How does a small antibody domain hold on to a patch of hydrophobic side chains and exposed backbone bordered by charges? The greasy part needs covering, while any polar group buried along with it needs a partner. That was the problem posed by this site on a type II toxin-antitoxin VapC family toxin from an unclassified Moorena, and the binder was a nanobody. Every structure and outcome here came from computation, with no binding measured.

The target, possibly one domain of the toxin: MRSAIVIAPQNLIELWNVCTRPSKNNGLGFTLSQTKAEIDRLKRLFVFIPDTHKIYSEWEKLVTIYEVKGVKVHDARLVAFMKVHDLSHILSFNIRDFRRFGDEVIPVHPKDIFDTTE

The starting nanobody: EVQLVESGGGLVQAGGSLRLSCVASGITIGNHAIAWYRQPPGNERDWVATIYKEATFYADSVKGRFTVSRDNAKNTLYLQMNSLEPEDTATYYCWDQLNSIWGQGTLVTVSS

In silico complex, binder last:
């Protein structure tokens, strides 16, 4: 199962959020031009696959089965995306939150990808 | 300038086959993720398939029936469509991921 690593719309949306948020608010304080450059870099490294209509129903099943609450529902949405597209690896800044889903996905932090690209 | 031009659309009976082409200029098609989308009449564009290097990805509705491929020498992306159904009727577009550039589309009509 060695394939290109996939990036979801949610990953890019969250990156934009983090990039443009002021440094004092735990962001990077990037200009829009700098943020676009980071998006372009991800587009060179990963394959973008869009959301589909099945993701919501899969998400609803996951949050019900695993009793997901609060902001962690967004992590469940990424898992739903992966299940719908039959993907094994998921990009997340918050790897620990995915352990409740067992062996269904393998969380990968973006820094681990960038730090180990050889 | 990046430009994508689709061709190969037409009228086909259910169960039939068509091969669509997307000729690229301004990019080298093998170095970028390129996708097929389709827009059924009166509806939004739906993702169909993506190819990047050796990896291919397909929407559930077309798995097993459609195959995406490329010819790097001709800088051309292909979509082989088999076992066509009336629900496959749409304008088909190719999309370059890096530049967010769309082609102008080619119409496929599948009659029952």
């Amino acid at each position: 199962m060695r394939s290109a690593i996939v990036i979801a719309p949610q990953n890019l949306i969250e990156l934009w959020n983090v990039c443009t948020r002021p440094s004092k608010n735990n962001g990077l304080g990037f200009t829009l031009s700098q943020t676009k450059a980071e998006i372009d870099r991800l587009k060179r490294l990963f394959v973008f696959i869009p959301d589909t209509h099945k993701i919501y129903s899969e998400w609803e099943k996951l949050v019900t089965i695993y009793e997901v609450k609060g902001v962690k529902v967004h992590d469940a949405r990424l898992v739903a995306f992966m299940k719908v597209h039959d993907l094994s690896h998921i990009l997340s800044f918050n790897i620990r939150d995915f352990r409740r889903f067992g062996d269904e996905v393998i969380p990968v932090h973006p820094k681990d990808i960038f730090d180990t690209t050889e | 300038e990046v430009q994508l031009v689709e061709s190969g659309g037409g009228l086909v009976q259910a169960g039939g086959s068509l091969r669509l082409s997307c000729v690229a200029s301004g990019i080298t098609i093998g170095n970028h993720a390129i996708a097929w989308y389709r827009q059924p009449p009166g509806n939004e564009r739906d993702w169909v398939a993506t190819i990047y290097k050796e990896a291919t990805f397909y929407a559930d509705s077309v798995k097993g029936r459609f195959t995406v491929s490329r010819d790097n020498a001709k800088n051309t992306l292909y979509l082989q469509m088999n076992s066509l159904e009336p629900e496959d009727t749409a304008t088909y577009y190719c999309w370059d991921q890096l530049n967010s550039i769309w082609g102008q589309g080619t119409l496929v009509t599948v009659s029952s």

Numbering runs sequentially along each chain, without an antibody scheme. At the outset, the nanobody's framework residues Y37 and W47 lay against the target's P50, W47 also met I49 and H85, and D60 formed a salt bridge with the target's K54. CDR2 covered a hydrophobic stretch around the target's V47, and CDR3 reached F48 and its neighbours. All the mutations we will follow were in the nanobody.

## Candidate 1: F57I/L98F

F57I/L98F was predicted to destabilize the complex severely, relative to the start. F57 in CDR2 had rested against the target's V6, V47, I49 and L87, and L98 in CDR3 against its R44. The variant could not be placed reliably, leaving no new contacts to read. Isoleucine may have covered less of that hydrophobic patch than the ring did.

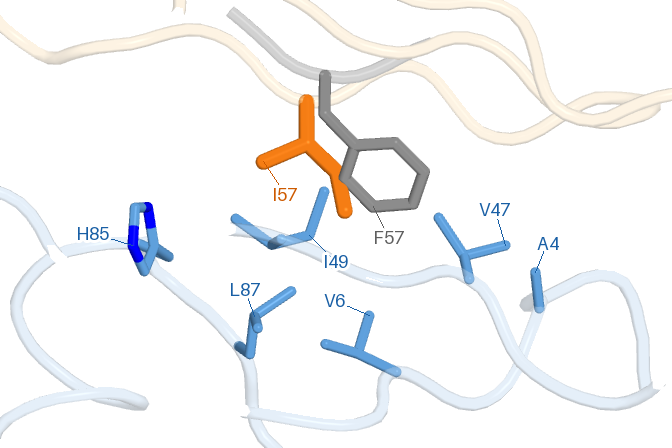
F57I near the target's V6, V47, I49 and L87, with the old side chain gray, the new one orange and target residues blue. Only one of the repeated predictions is pictured each time, with dashes for its possible hydrogen bonds; the description keeps to bonds found in a majority of the models.

## Candidate 2: F57M/L98F

F57M/L98F was also expected to hurt badly. Methionine offered a flexible hydrophobic chain where the ring had been, yet no dependable pose emerged. Since both candidates shared L98F, either position could have been responsible.

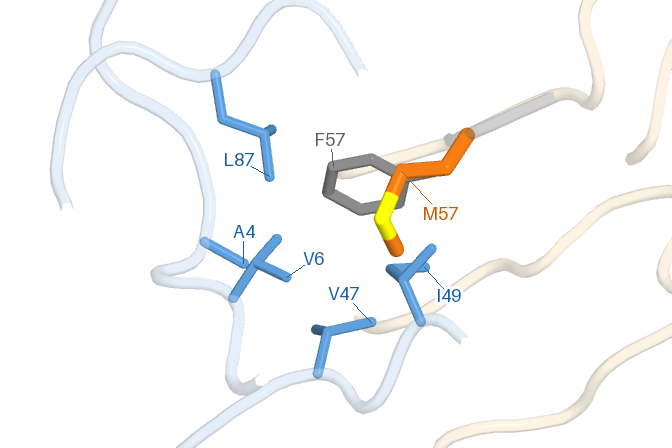
F57M laid onto the earlier design's pose, beside the target's V6, V47, I49 and L87.

## Candidate 3: T50H/F57L

With T50H/F57L, the prediction was again very harmful, and the binding position was uncertain. T50 and F57 had both touched the target's I49, so a bulkier polar histidine and a smaller leucine may have disturbed the same surface. L98 was intact this time.

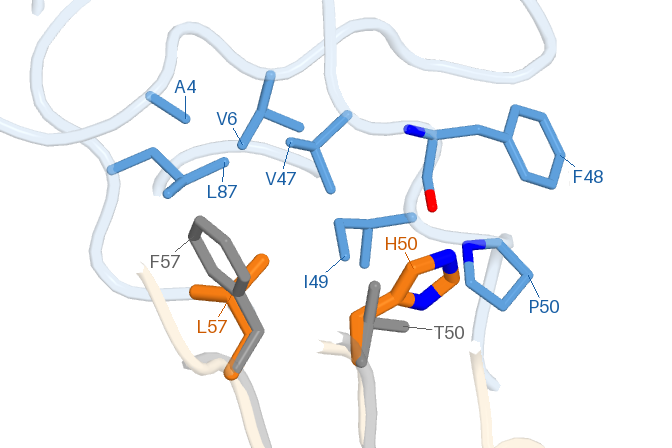
T50H/F57L laid onto the earlier design's pose, around the target's V47, F48 and I49.

## Candidate 4: F57L/L98Y

F57L/L98Y was predicted to be strongly destabilizing. It took a ring away from the target's hydrophobic patch and added one where leucine had met R44. Tyrosine can stack against arginine, but no trustworthy arrangement appeared in which to check that.

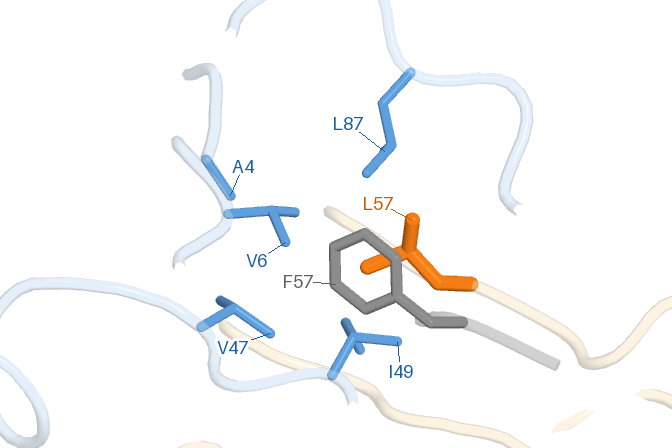
F57L beside the target's V6, V47, I49 and L87.

## Candidate 5: F57I/L98N

F57I/L98N was expected to do great harm, and the nanobody again lacked a credible placement. Asparagine offered little nonpolar surface to the target's R44. Isoleucine at 57 had now fared poorly with both an aromatic and a polar partner mutation, casting suspicion on the loss of F57.

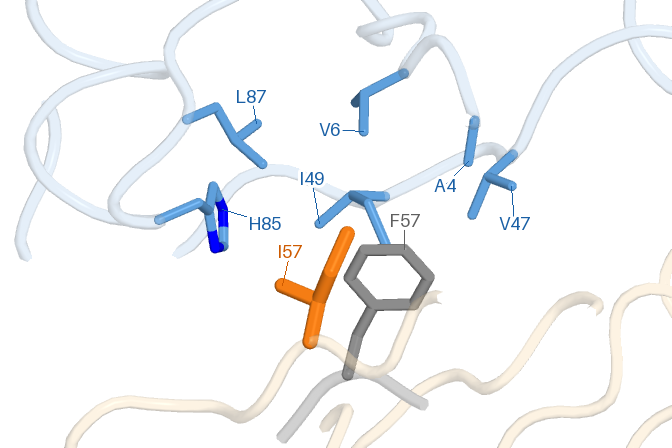
F57I among the target's V6, V47, I49, H85 and L87.

## Candidate 6: Y52M/K53Y

Y52M/K53Y was predicted to stabilize the complex, and it replaced the start as the best design so far. M52 kept tyrosine's contact with the target's V47, which the nanobody's T50 now touched too. K53 had lacked a steady partner, whereas Y53 lay against the target's R2. Trading a positive charge for a ring beside an arginine plausibly helped, although the two mutations were not separated.

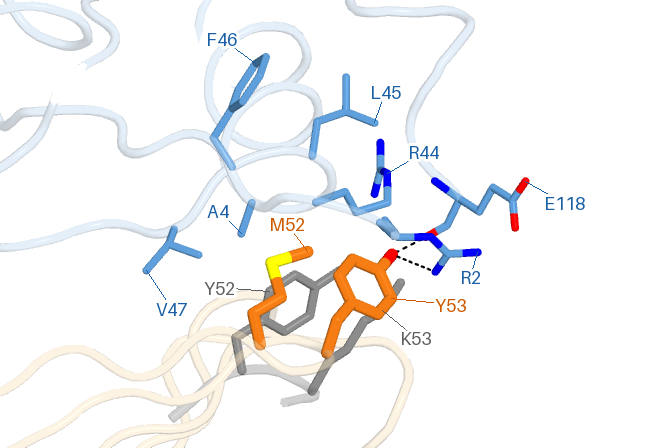
Y52M/K53Y near the target's R2, A4, F46 and V47.

## Candidate 7: A33L/F57L

Added to that design, A33L/F57L was expected to hurt severely. A33 in CDR1 had only grazed the target's V47, so leucine might have filled a gap or caused crowding. With F57 also replaced and no reliable pose, the cause stayed open.

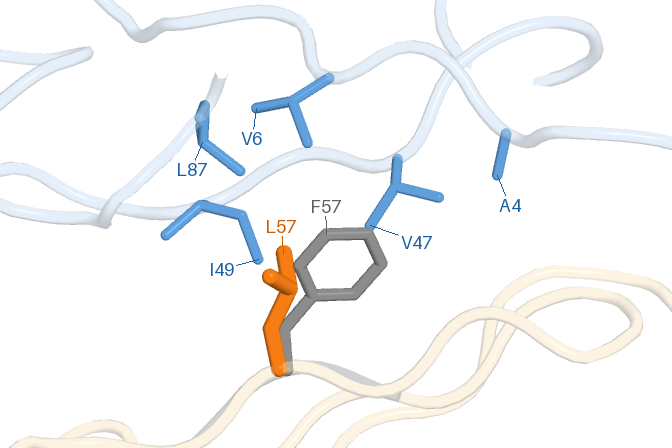
F57L laid onto the earlier design's pose, next to the target's V6, V47, I49 and L87.

## Candidate 8: Y53F/F57V

Y53F/F57V was predicted to be highly harmful, leaving the nanobody's position unresolved. Phenylalanine retained the ring that had met the target's R2 and dropped only its hydroxyl. Valine removed much more from the hydrophobic patch, making it the likelier culprit.

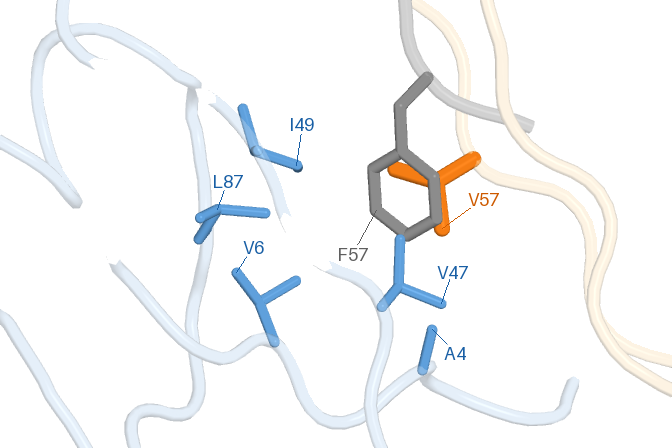
F57V facing the target's V6, V47, I49 and L87.

## Candidate 9: E54Y/L98E

E54Y/L98E was expected to destabilize the complex greatly. The nanobody's E54 had brushed the target's M1 and R2, and L98 had leaned on R44. A glutamate at 98 could in principle pair with that arginine, but the target's acidic D40 was also nearby. No convincing pose was available to test this, and here it was lost with F57 still present.

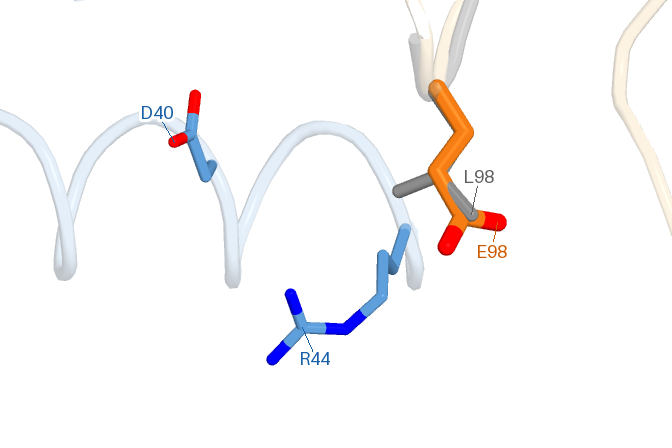
L98E near the target's D40 and R44.

## Candidate 10: T50S/A55S

T50S/A55S was predicted to be helpful, and both mutations were carried forward into a new best design so far. S50 only skimmed the target's V47, F48 and I49, where threonine had pressed on V47. At 55, a faint touch on the target's A4 became a firm contact with a hydrogen bond to its backbone. The nanobody's M52 also gained F46, and Y53 gained A4. The serine hydroxyl may have anchored the loop, though neither mutation was tested alone.

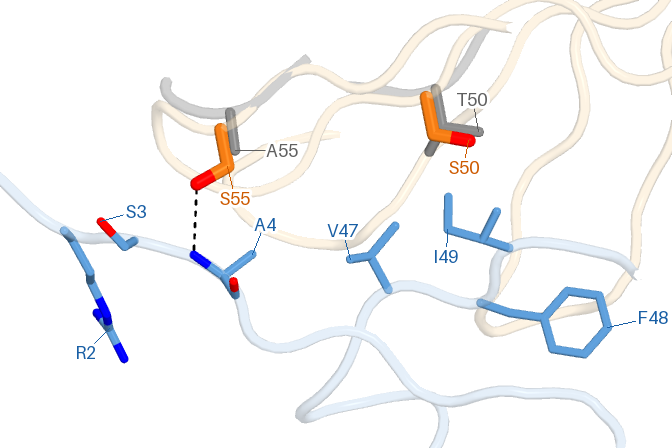
T50S/A55S beside the target's A4, V47, F48 and I49.

## Candidate 11: S50T/M52L

S50T/M52L was expected to hurt. Restored threonine met the target's V47 again, while L52 kept methionine's contacts with A4, F46 and V47 but missed L45. Elsewhere, the nanobody's A33, Y53 and E54 lost their contacts with V47, A4 and M1, respectively, although F57 gained A4 and L98 gained D40. Perhaps the branched side chains seated the loop less well.

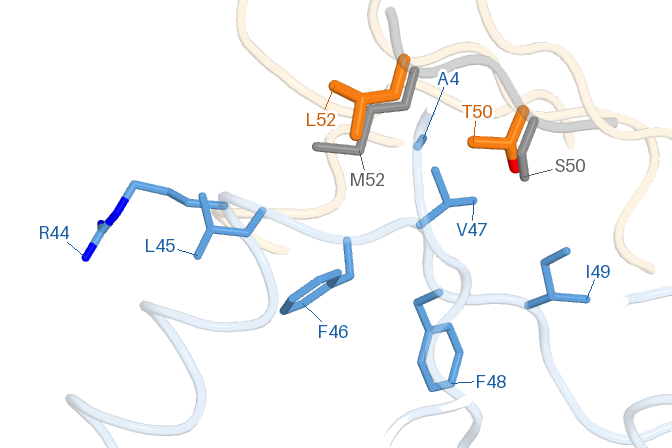
S50T/M52L near the target's A4, L45, F46 and V47.

## Candidate 12: Y53D/F57M

Y53D/F57M was predicted to be harmful, though less drastically than earlier changes at 57. Y53 had by now hydrogen-bonded to the target's R2 and lain against R2 and A4; aspartate found no steady partner, despite its complementary charge. M57 retained V6, V47 and I49 but lost L87. The nanobody's W47 also slipped from H85, among other shifts, suggesting that the disturbance spread beyond the loop.

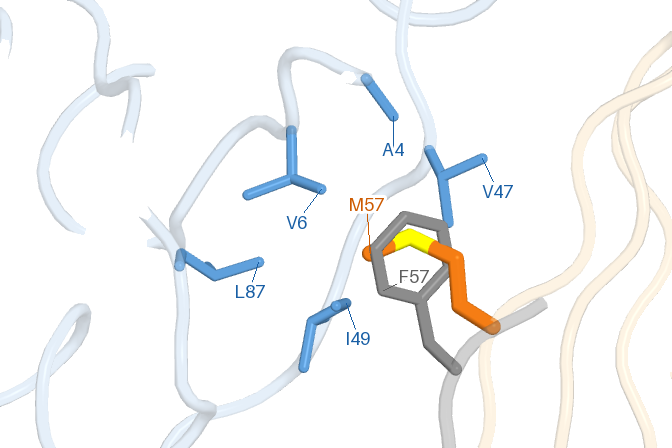
F57M beside the target's V6, V47, I49 and L87.

## Candidate 13: Y53Q/F57S

A large destabilization was predicted for Y53Q/F57S, which could not be positioned with any certainty. Both rings were gone, the one against the target's R2 and A4 and the one over its hydrophobic patch. A small polar serine was presumably a poor cover for the latter.

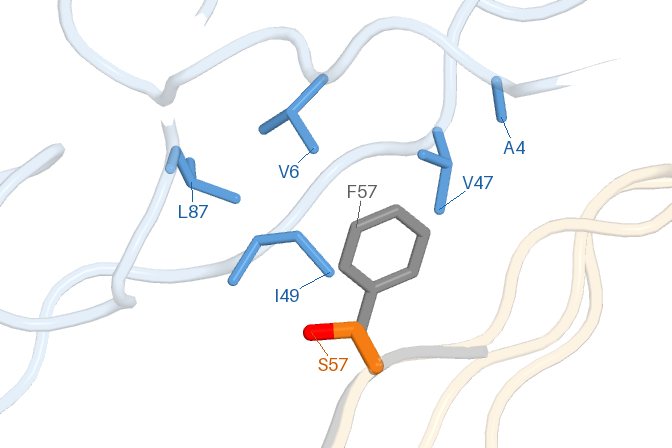
F57S laid onto the earlier design's pose, facing the target's V6, V47, I49 and L87.

## Candidate 14: L98I/S100D

L98I/S100D was expected to help, and the pair joined the best design so far. Isoleucine touched the target's R44 just as leucine had, and neither serine nor aspartate at 100 made a lasting contact. The contacts did not explain the gain. Added negative charge might have suited the target's basic K43 and R44 from a distance, but that was conjecture.

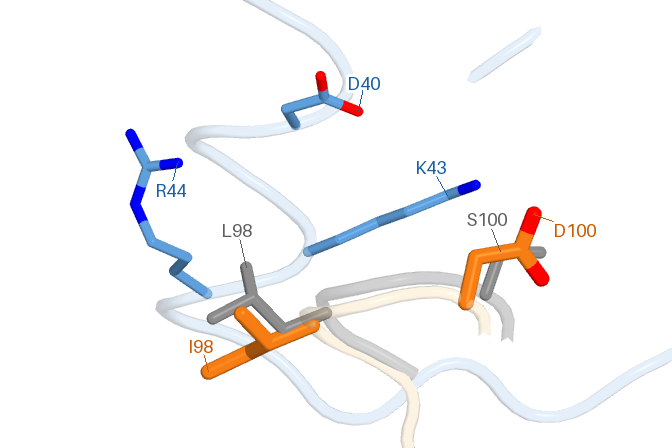
L98I/S100D near the target's D40, K43 and R44.

## Candidate 15: F57S/Q97N

F57S/Q97N was predicted to hurt heavily, with no believable pose. Besides removing the ring at 57, it shortened Q97, which had hydrogen-bonded to the backbone of the target's K43, F46 and F48. Asparagine might not have reached those partners, but F57S obscured its effect.

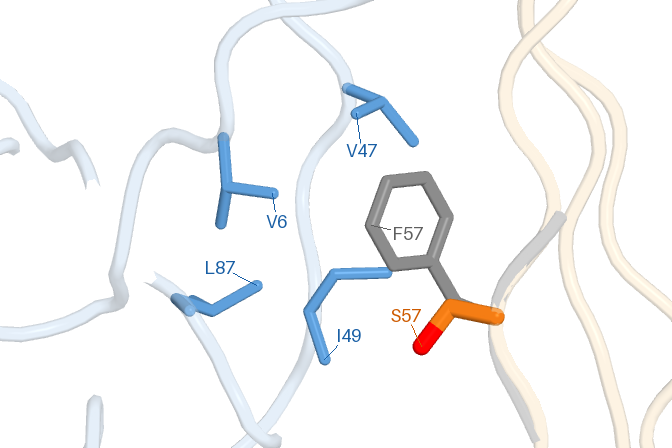
F57S laid onto the earlier design's pose, near the target's V6, V47, I49 and L87.

## Candidate 16: G30K/H32R

G30K/H32R was predicted to be harmless but no improvement, and was not kept. Neither CDR1 position held a steady contact with the target before or after, so the added positive charges probably faced solvent.

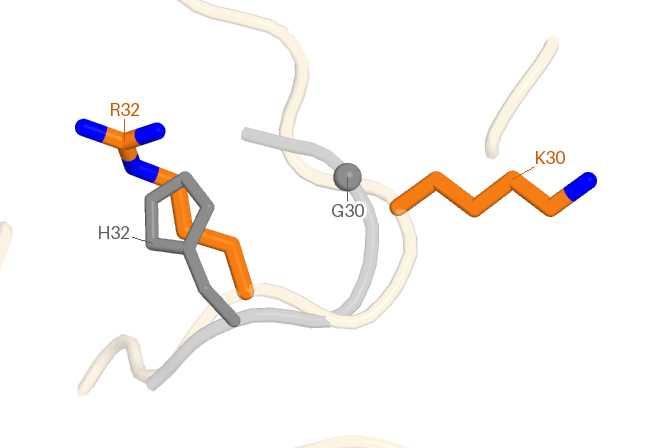
G30K/H32R, with no target residue close enough to be drawn.

## Candidate 17: H32R/N99T

H32R/N99T was expected to make little difference and was likewise left behind. Position 32 again stayed clear of the target. Position 99 in CDR3, though adjacent to I98, engaged it as neither asparagine nor threonine.

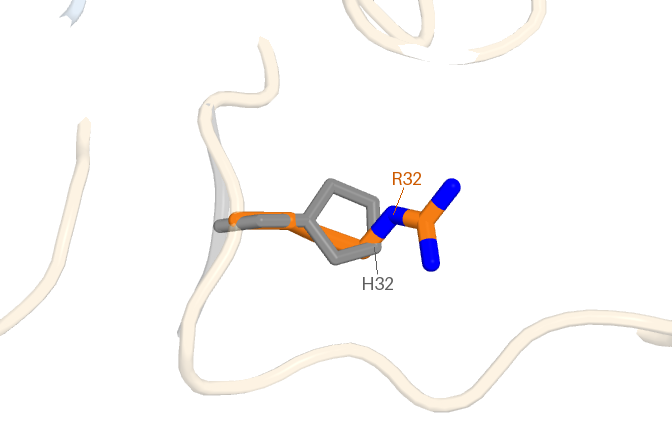
H32R, with no target residue near enough to be shown.

## Candidate 18: Y53E/F57L

Y53E/F57L was predicted to be severely harmful. Glutamate lost tyrosine's hold on the target's R2 and A4, and L57 merely grazed V6 and I49, giving up V47 and L87. The nanobody's W47 lost H85, and its D60 came close to the target's D86, a potentially repulsive pairing. Here the model showed leucine covering much less than phenylalanine had.

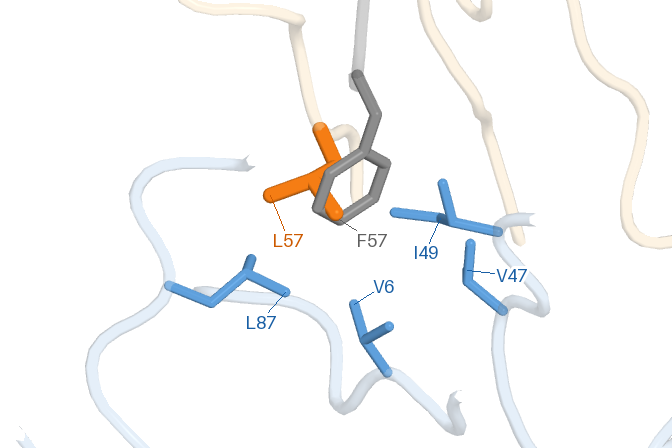
F57L near the target's V6, V47, I49 and L87.

## The design and its target

The best design overall was candidate 14, carrying T50S/Y52M/K53Y/A55S/L98I/S100D. It was predicted to be far better than the start, although confidence in its interface was only moderate.

Its sequence: EVQLVESGGGLVQAGGSLRLSCVASGITIGNHAIAWYRQPPGNERDWVASIMYESTFYADSVKGRFTVSRDNAKNTLYLQMNSLEPEDTATYYCWDQINDIWGQGTLVTVSS

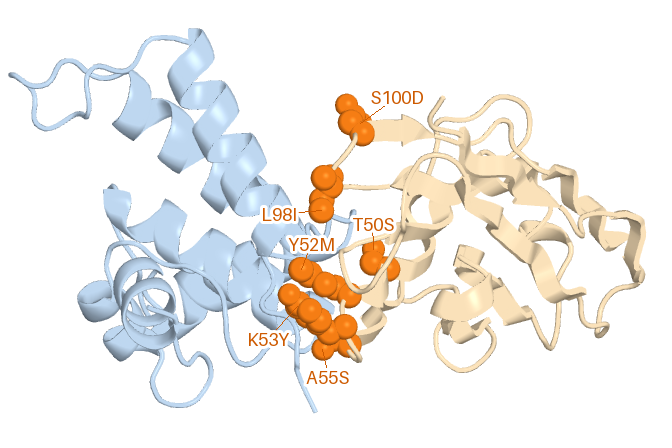
The final complex, with the target pale blue, the nanobody pale orange and side chains that differ from the start as orange spheres.

So what did this target want? The predictions favored a broad hydrophobic ring at nanobody position 57, spanning the target's V6, V47, I49 and L87. Every candidate that replaced F57 fared worse, although each carried a second mutation and no other aromatic was tried. Around it, the favored combination had a small serine at 50, flexible methionine at 52 reaching the target's L45, tyrosine at 53 against R2 and A4, and serine at 55 bonding to the backbone of A4.

The rest of the modelled interface rested on the nanobody's Q97 bonding to the target's backbone, an aliphatic side chain at 98 against R44, and the never-mutated W47 and D60 meeting the P50 region and K54. Aspartate at 100 accompanied a gain without an evident contact, while changes at 30, 32 and 99 offered nothing. With the caution that mutations came in pairs, the predictions argued against giving up the ring at 57, putting acids at 53 simply because an arginine was near, or placing aromatic or polar residues at 98.